Mutating a nanobody against a Streptomycetaceae monooxygenase

The target is an antibiotic biosynthesis monooxygenase from Streptomycetaceae.

Target sequence: MSVQATNTFHTKPGRAGELISTLRRVLPDTLTHGGCEEIRLWRDQDDEDRVVSITRWTTRGDYESYLTWREGTGDTAMFRELLTEDMEVRYYDEVFTAEA

Starting nanobody, numbered sequentially along the chain: QVQLQESGGGLVQAGGSLRLSCAASGRTDSILVVGWFRQAPGKEREFVATIFSDLLFSYYTDSVKGRFTISRDNAKNTVYLQMNSLKPDDTAVYYCAALTQGGLGITEPDGYDYWGQGTQVTVSS

Predicted complex (target, then binder):
Amino acid sequence: MSVQATNTFHTKPGRAGELISTLRRVLPDTLTHGGCEEIRLWRDQDDEDRVVSITRWTTRGDYESYLTWREGTGDTAMFRELLTEDMEVRYYDEVFTAEA
Amino acid sequence: QVQLQESGGGLVQAGGSLRLSCAASGRTDSILVVGWFRQAPGKEREFVATIFSDLLFSYYTDSVKGRFTISRDNAKNTVYLQMNSLKPDDTAVYYCAALTQGGLGITEPDGYDYWGQGTQVTVSS
Repeated sequence: MSVQATNTFHTKPGRAGELISTLRRVLPDTLTHGGCEEIRLWRDQDDEDRVVSITRWTTRGDYESYLTWREGTGDTAMFRELLTEDMEVRYYDEVFTAEA
Repeated sequence: QVQLQESGGGLVQAGGSLRLSCAASGRTDSILVVGWFRQAPGKEREFVATIFSDLLFSYYTDSVKGRFTISRDNAKNTVYLQMNSLKPDDTAVYYCAALTQGGLGITEPDGYDYWGQGTQVTVSS
């Protein structure tokens, strides 16, 4: 059963656009990594400095190996300057789906 | 190459706290992830907690969640493990380890290529 991973970013005031620009550039190659099924990037409507990536993976282990791979690329080196706190990652099993 | 040195172990009463330090030297810019593992007598080395360098992301094994906190001081190239509400079952040699090769899992010892010598933590009842 596939796993949904959410990764929540909190940026410094006014810095979410920089984070989003970086993620738009680097996230698409995540689809070439084993086990990645879907990527969505969302911005909070009430807190413009809060951004969430929502990704689906064949297994949790695939996502975790992707994270060490991404760390090794250097693409996320600027996160320390942009973020006010650690990323929050949560893992979900799908309980129910309804489609239109 | 990376050298790791643990410190902060010792004897503590159940319910007490300790802070372990893992000081890194050498090619510290190659470190992707630092992990803490522990090994009790007669048991396999088991994953405790891990922290990423750039992603600012931390993981914990279930038995330590809410009691242990991993953190990093980049100016000192040091990772800390704050251990609160210690239990006798936490008694072990604690090792820090560095993962320098991307694409590896974070909870398995085999993915980590540099290890410290370990620091003993003993929790008495």

All structures and effects described here come from a structural model, so they are plausible predictions that no experiment has checked.

The first design mutates Leu56 to Ile in the nanobody's CDR2 loop, which is predicted to be harmless. Ile keeps the backbone hydrogen bond to target Met87 and still rests against Arg80 and Asp86, although it no longer reaches Leu83. A similarly sized hydrophobic side chain appears to do the same job. With nothing gained, the starting sequence remains the template, the best design so far and the one that receives the next mutation.

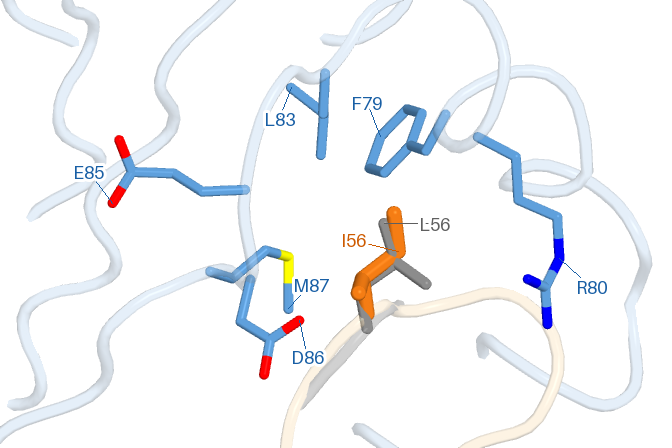
Leu56 to Ile near target Arg80, Leu83, Asp86 and Met87, with the old side chain in gray, the new one in orange and target residues in blue. The close-ups each come from a single predicted structure, whose polar contacts are dashed; the text follows the consensus of the predictions, so the two can differ.

Mutating Gly102 to Phe in CDR3 ranks far worse. The glycine only grazes target Thr68 and Trp69, and with Phe the model cannot place the nanobody reliably. The ring may have no room, or the loop may need glycine's backbone freedom.

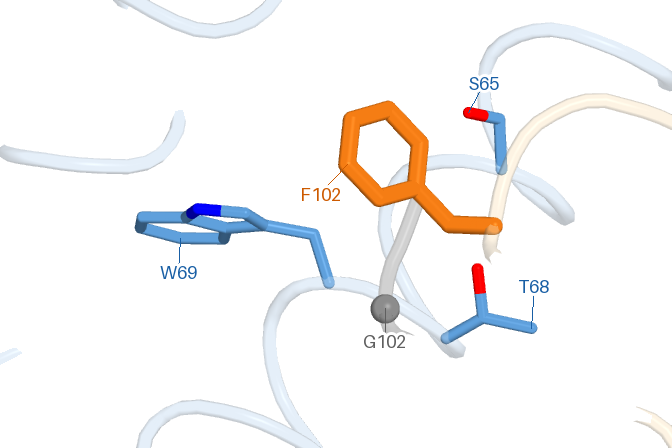
Gly102 to Phe beside target Ser65, Thr68 and Trp69.

With Phe57 to Trp in CDR2, predicted affinity increases. Phe lies against target Leu67, Met87 and Val89, and Trp keeps these contacts while extending to Glu64. The larger ring probably covers this hydrophobic patch more fully. This design becomes the template.

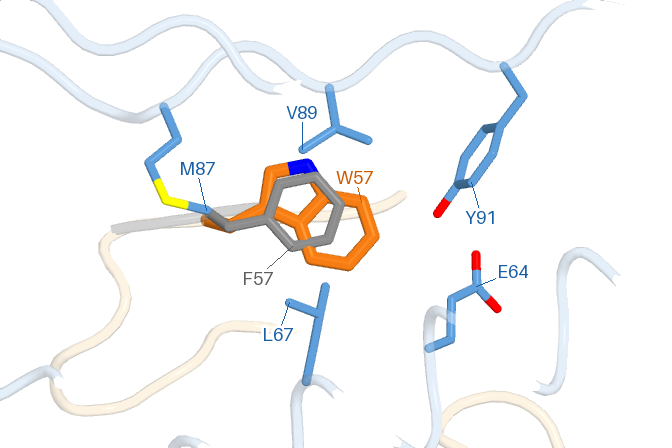
Phe57 to Trp among target Glu64, Leu67, Met87 and Val89.

The next design combines Leu55 to Phe with Ser58 to Thr, both in CDR2, and scores far below the template. Phe55 retains the leucine's contacts with target Leu67, Thr76, Phe79 and Met87 and its backbone hydrogen bond to Glu71, and it adds Arg70. Neither Ser58 nor Thr58 touches the target consistently. These contacts do not explain the drop.

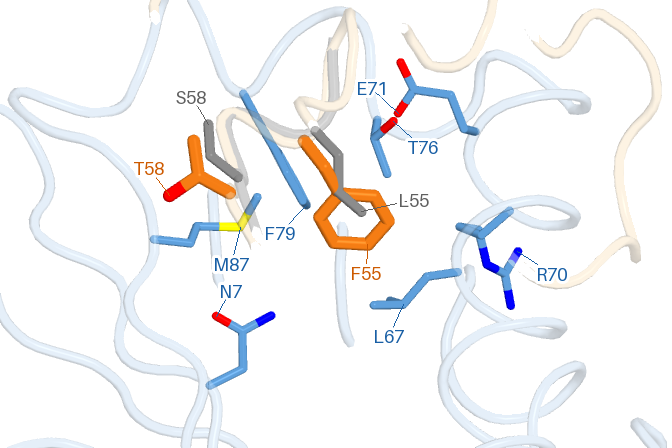
Leu55 to Phe and Ser58 to Thr, with target Leu67, Arg70, Thr76, Phe79 and Met87.

Pairing Asp54 to Leu with Leu55 to Phe in CDR2 leaves the rank about the same. Asp54 forms a salt bridge with target Arg80 but also sits near the like-charged Glu71. Leu gives up both the attraction and the repulsion, and nestles against Glu71, Gly74 and Ala77. Meanwhile Phe55 loses target Thr76, and the nanobody's Trp57 loses Met87. Gains and losses may cancel, and the template stands.

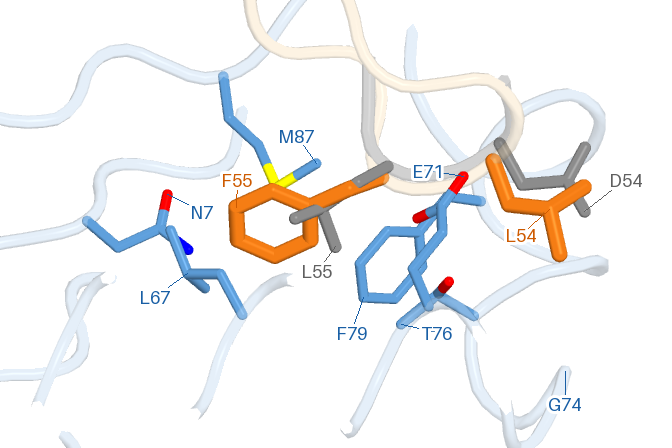
Asp54 to Leu and Leu55 to Phe near target Leu67, Glu71, Gly74, Thr76 and Met87.

In CDR3, Gly105 to Arg together with Ile106 to Met is predicted to be very harmful. In the template, Gly105 brushes target Ser65 and Ile106 leans on Glu64. The mutant has no dependable modelled position on the target, so its contacts cannot tell us which of the longer side chains causes trouble.

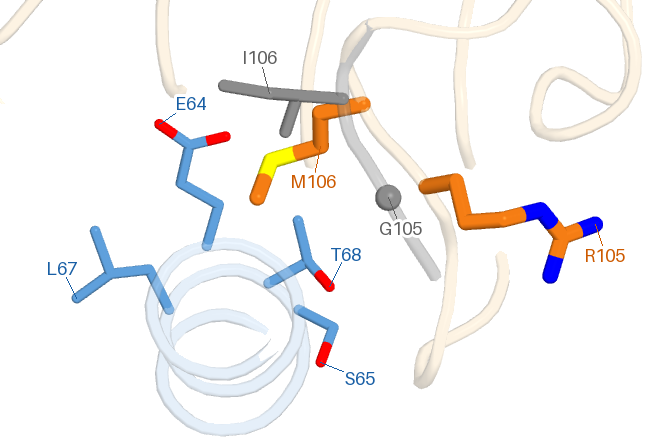
Gly105 to Arg and Ile106 to Met, laid onto the template's pose beside target Glu64, Ser65, Leu67 and Thr68.

Predicted affinity decreases when Ser53 to Leu is combined with Asp54 to Phe in CDR2. Both positions keep their backbone hydrogen bonds to the target. However, Phe54 touches only Glu71, giving up Thr76, Ala77 and the Arg80 salt bridge, and the nanobody's Leu56 slips away from Leu83. The ring may return too little for what is lost, though Leu53 could also be responsible.

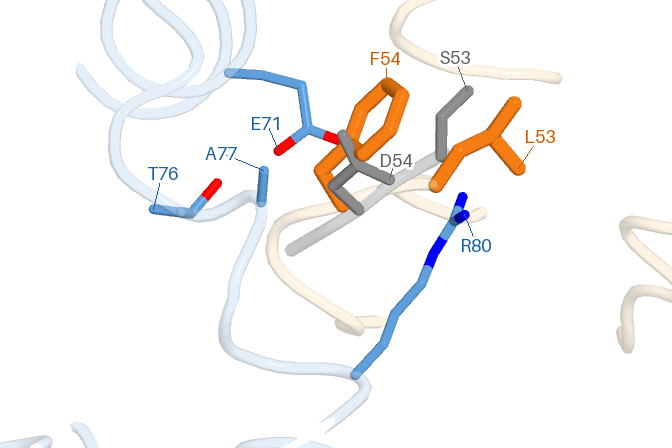
Ser53 to Leu and Asp54 to Phe near target Glu71, Thr76, Ala77 and Arg80.

A design carrying Leu56 to Gly in CDR2 and Gly103 to Gln in CDR3 ranks much lower. In the template, Leu56 fits against target Phe79, Arg80, Leu83 and Asp86, while the Gly103 backbone hydrogen bonds to Thr68. Both attachment points are altered at once, and the model finds no convincing arrangement for the complex.

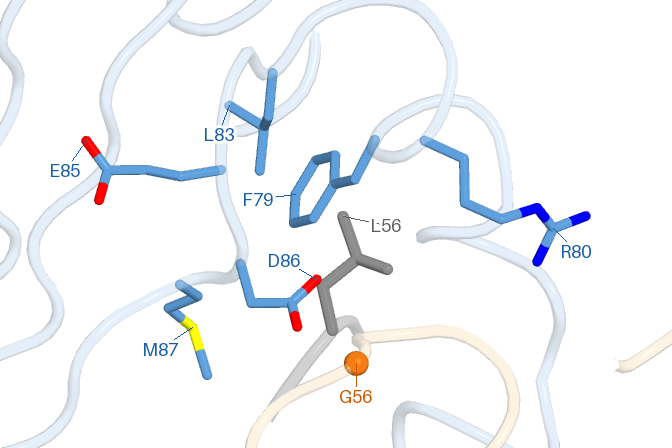
Leu56 to Gly with target Phe79, Arg80, Leu83, Asp86 and Met87.

Leu56 to Gly alone ranks lower than the template, though less severely. The backbone hydrogen bond to target Met87 disappears, and only a faint touch on Asp86 remains. New contacts elsewhere, including a salt bridge from framework Arg72 to target Asp86, do not compensate. The side chain probably both fills space and steadies the backbone pairing. The milder loss suggests that Gln103 added to the previous design's decline.

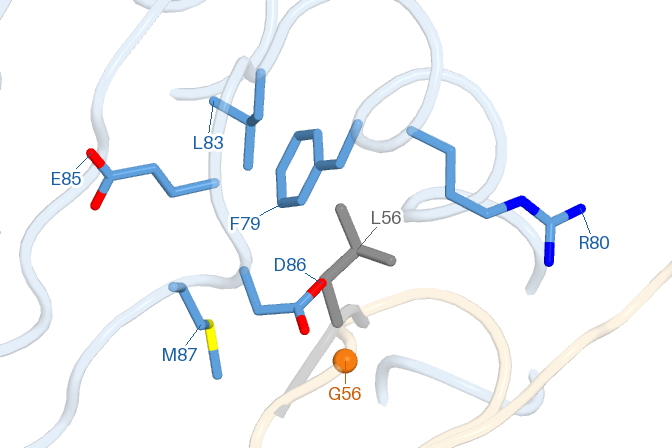
Leu56 to Gly beside target Phe79, Leu83, Asp86 and Met87.

Changing Gly103 to Arg in CDR3 is predicted to be very harmful. Glycine brings the backbone close enough to hydrogen bond with target Thr68, whereas the Arg design cannot be positioned with any certainty. As with Gln, a long side chain may not fit where the loop meets the target helix.

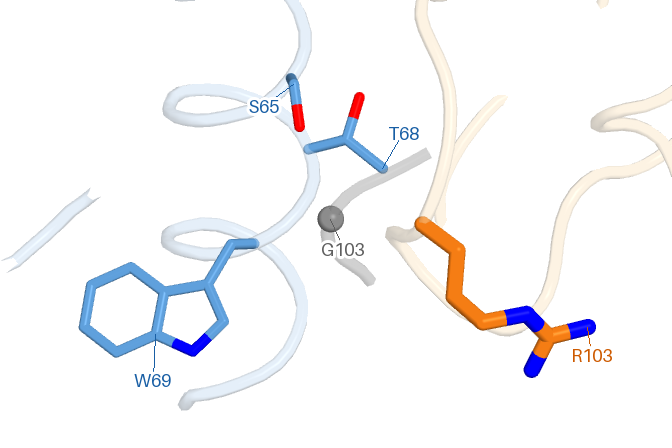
Gly103 to Arg near target Ser65, Thr68 and Trp69.

Leu55 to Ser in CDR2 scores below the template. Ser adds a hydrogen bond to target Glu71 and still touches Thr76, Phe79 and Met87, but it falls short of Leu67. In such hydrophobic surroundings, an extra polar bond seems a poor exchange for buried nonpolar surface.

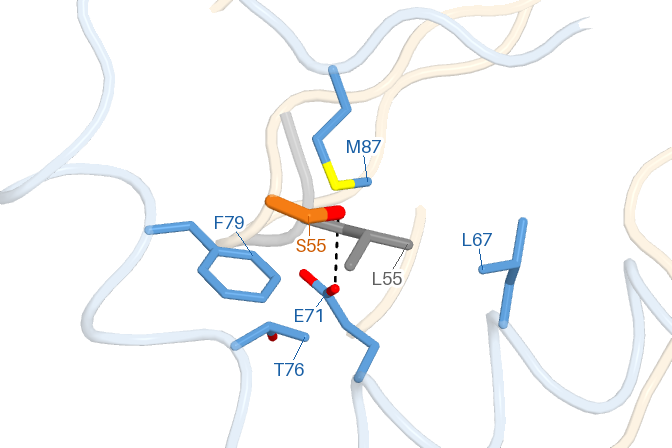
Leu55 to Ser among target Leu67, Glu71, Thr76, Phe79 and Met87.

Together, Asp54 to Leu in CDR2 and Leu104 to Ala in CDR3 are predicted to be helpful. Leu54 again trades the salt bridge to target Arg80 and the repulsion from Glu71 for close contact with Glu71, Gly74 and Ala77. Ala104 preserves the backbone hydrogen bond to Thr68, and neighbouring Gly103 gains one to target Ser65, perhaps because the smaller side chain lets the loop settle closer. Neither mutation is tested alone, so the credit belongs to the pair. Both join Trp57 in the new template.

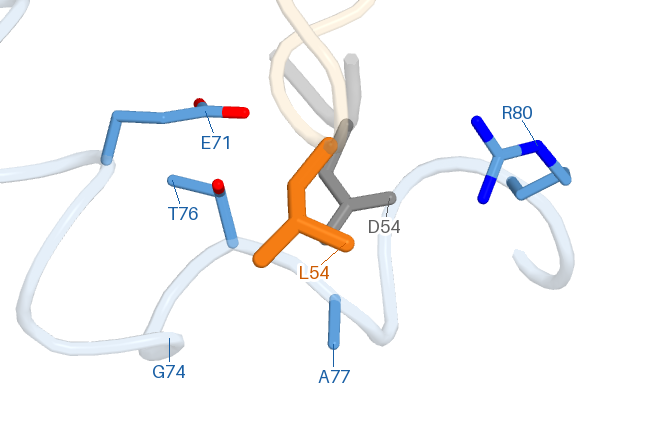
Asp54 to Leu near target Glu71, Gly74, Ala77 and Arg80.

Mutating Phe52 to His and Leu54 to His in CDR2 ranks far worse. Phe52 normally covers target Leu67, Thr68 and Glu71, with Leu54 alongside on Glu71, Gly74 and Ala77. The double mutant yields no trustworthy complex. Polar rings may be poor substitutes for this nonpolar surface, but their separate effects are unknown.

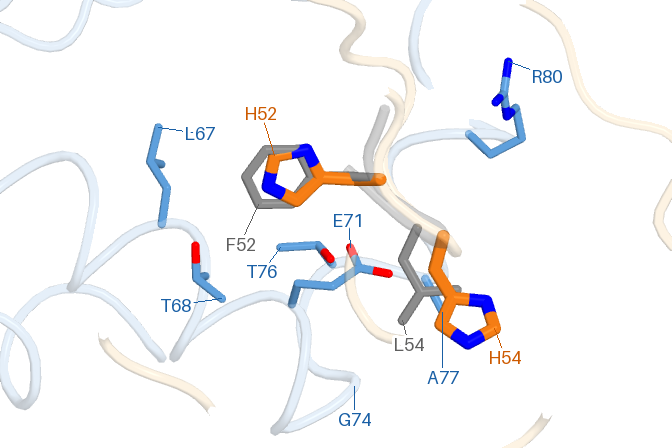
Phe52 to His and Leu54 to His near target Leu67, Thr68, Glu71, Gly74 and Ala77.

Gly105 to Arg in CDR3, this time alone, leaves predicted affinity about unchanged. In this template the glycine makes no lasting contact. Arg reaches target Gly61 and hydrogen bonds to its backbone, while the nanobody's Leu55 loses Leu67, and the mutation is not kept. Its tolerance here points to Met106, or the combination, in the earlier pairing, although the template has since changed.

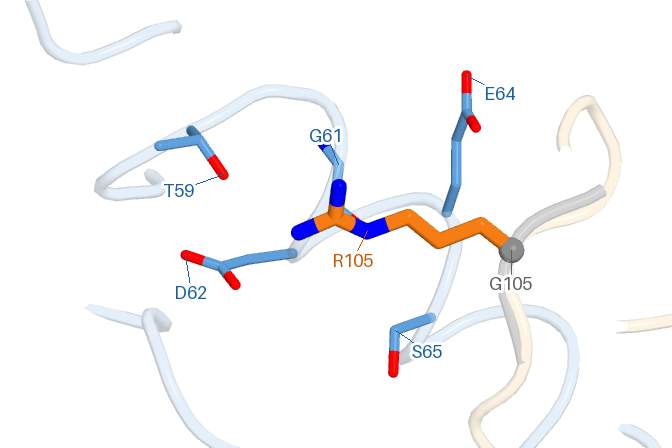
Gly105 to Arg near target Gly61, Glu64 and Ser65.

With Leu55 to Phe and Trp57 to Phe in CDR2, predicted affinity decreases sharply. Phe55 touches the same target residues as Leu, while Phe57 holds Leu67 and Val89 but loses Met87. The direction agrees with the earlier gain from Trp57, though the contacts hardly account for so large a fall.

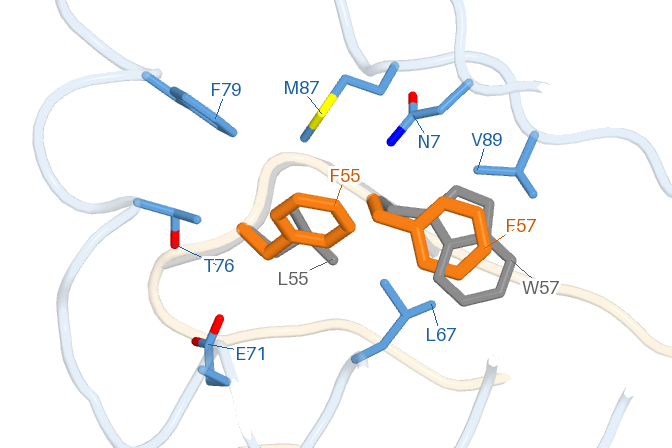
Leu55 to Phe and Trp57 to Phe among target Leu67, Phe79, Met87 and Val89.

By itself, Leu55 to Phe is predicted to be harmless. The ring stays against target Leu67, Phe79 and Met87 but leaves Thr76, while the nanobody's Leu56 loses Leu83 and Trp57 loses Met87. Phe seems to fit at some cost to its neighbours, and the template keeps Leu. The previous drop therefore appears to require Phe57, alone or in combination with Phe55.

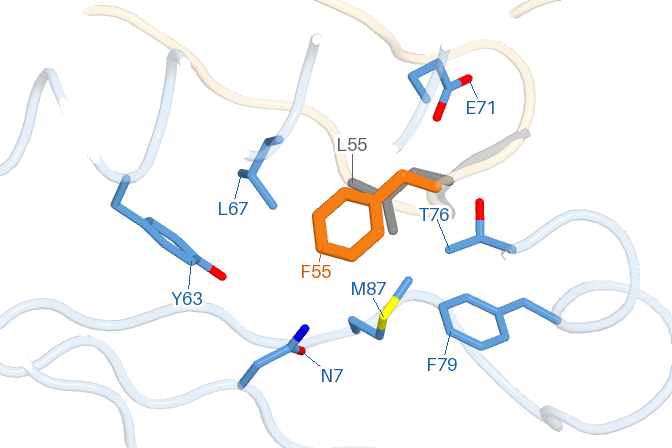
Leu55 to Phe with target Leu67, Thr76, Phe79 and Met87.

Ser58 to Thr in CDR2 with Gly105 to Arg in CDR3 scores level with the template and is not kept. Thr58, like Ser, only skims target Asp86. Arg105 lies along Gly61, Glu64 and Ser65, while the nanobody's Leu55 again loses Leu67. Thr58 and Phe55 are thus each tolerated in this template, and the large penalty for pairing them in an earlier one remains unexplained.

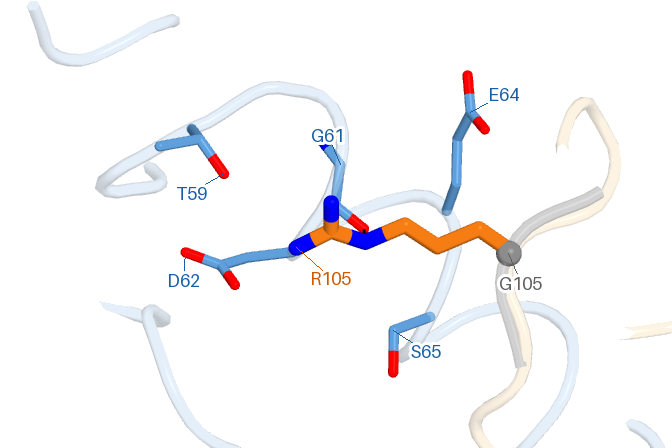
Gly105 to Arg beside target Gly61, Asp62, Glu64 and Ser65.

The best design overall carries Asp54 to Leu, Phe57 to Trp and Leu104 to Ala. It ranks far better than the starting nanobody, and the model is moderately confident in its interface.

Final sequence: QVQLQESGGGLVQAGGSLRLSCAASGRTDSILVVGWFRQAPGKEREFVATIFSLLLWSYYTDSVKGRFTISRDNAKNTVYLQMNSLKPDDTAVYYCAALTQGGAGITEPDGYDYWGQGTQVTVSS

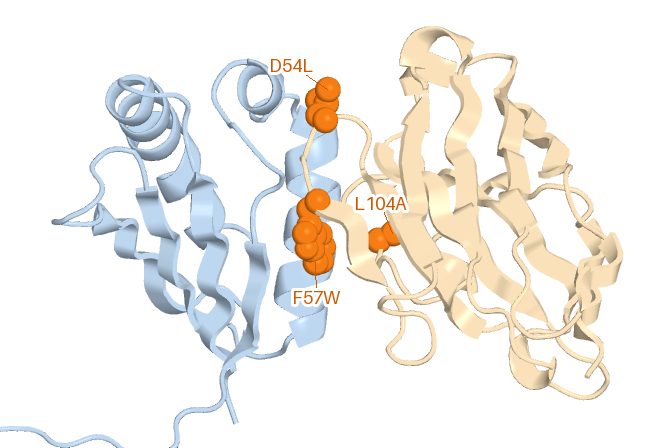
The whole final complex, with the target in pale blue, the nanobody in pale orange and the side chains that differ from the start as orange spheres.

For this target, the predictions favor a hydrophobic CDR2 over the surface formed by Leu67, Phe79, Met87 and Val89. In the nanobody, that means keeping Phe52, a sizeable nonpolar residue at 55, Leu or Ile at 56, and Trp at 57. Backbone hydrogen bonds hold this loop in place, running from positions 53 to 55 to target Glu71 and from position 56 to target Met87. The salt bridge to target Arg80 appears dispensable, since Leu54 is favored when paired with Ala104.

In CDR3, the predictions favor small residues, with glycine at 102 and 103 and Ala at 104, so that the backbone can meet target Ser65 and Thr68. Ile106, against target Glu64, is safest left alone, and the substitutions at 58 and 105 bring no gain. The main things to avoid are bulky side chains at 102 or 103, shrinking 55 or 56, and histidines at both 52 and 54. Combinations also need their own check, because Phe55 is neutral alone yet ranks far lower alongside Thr58 or Phe57.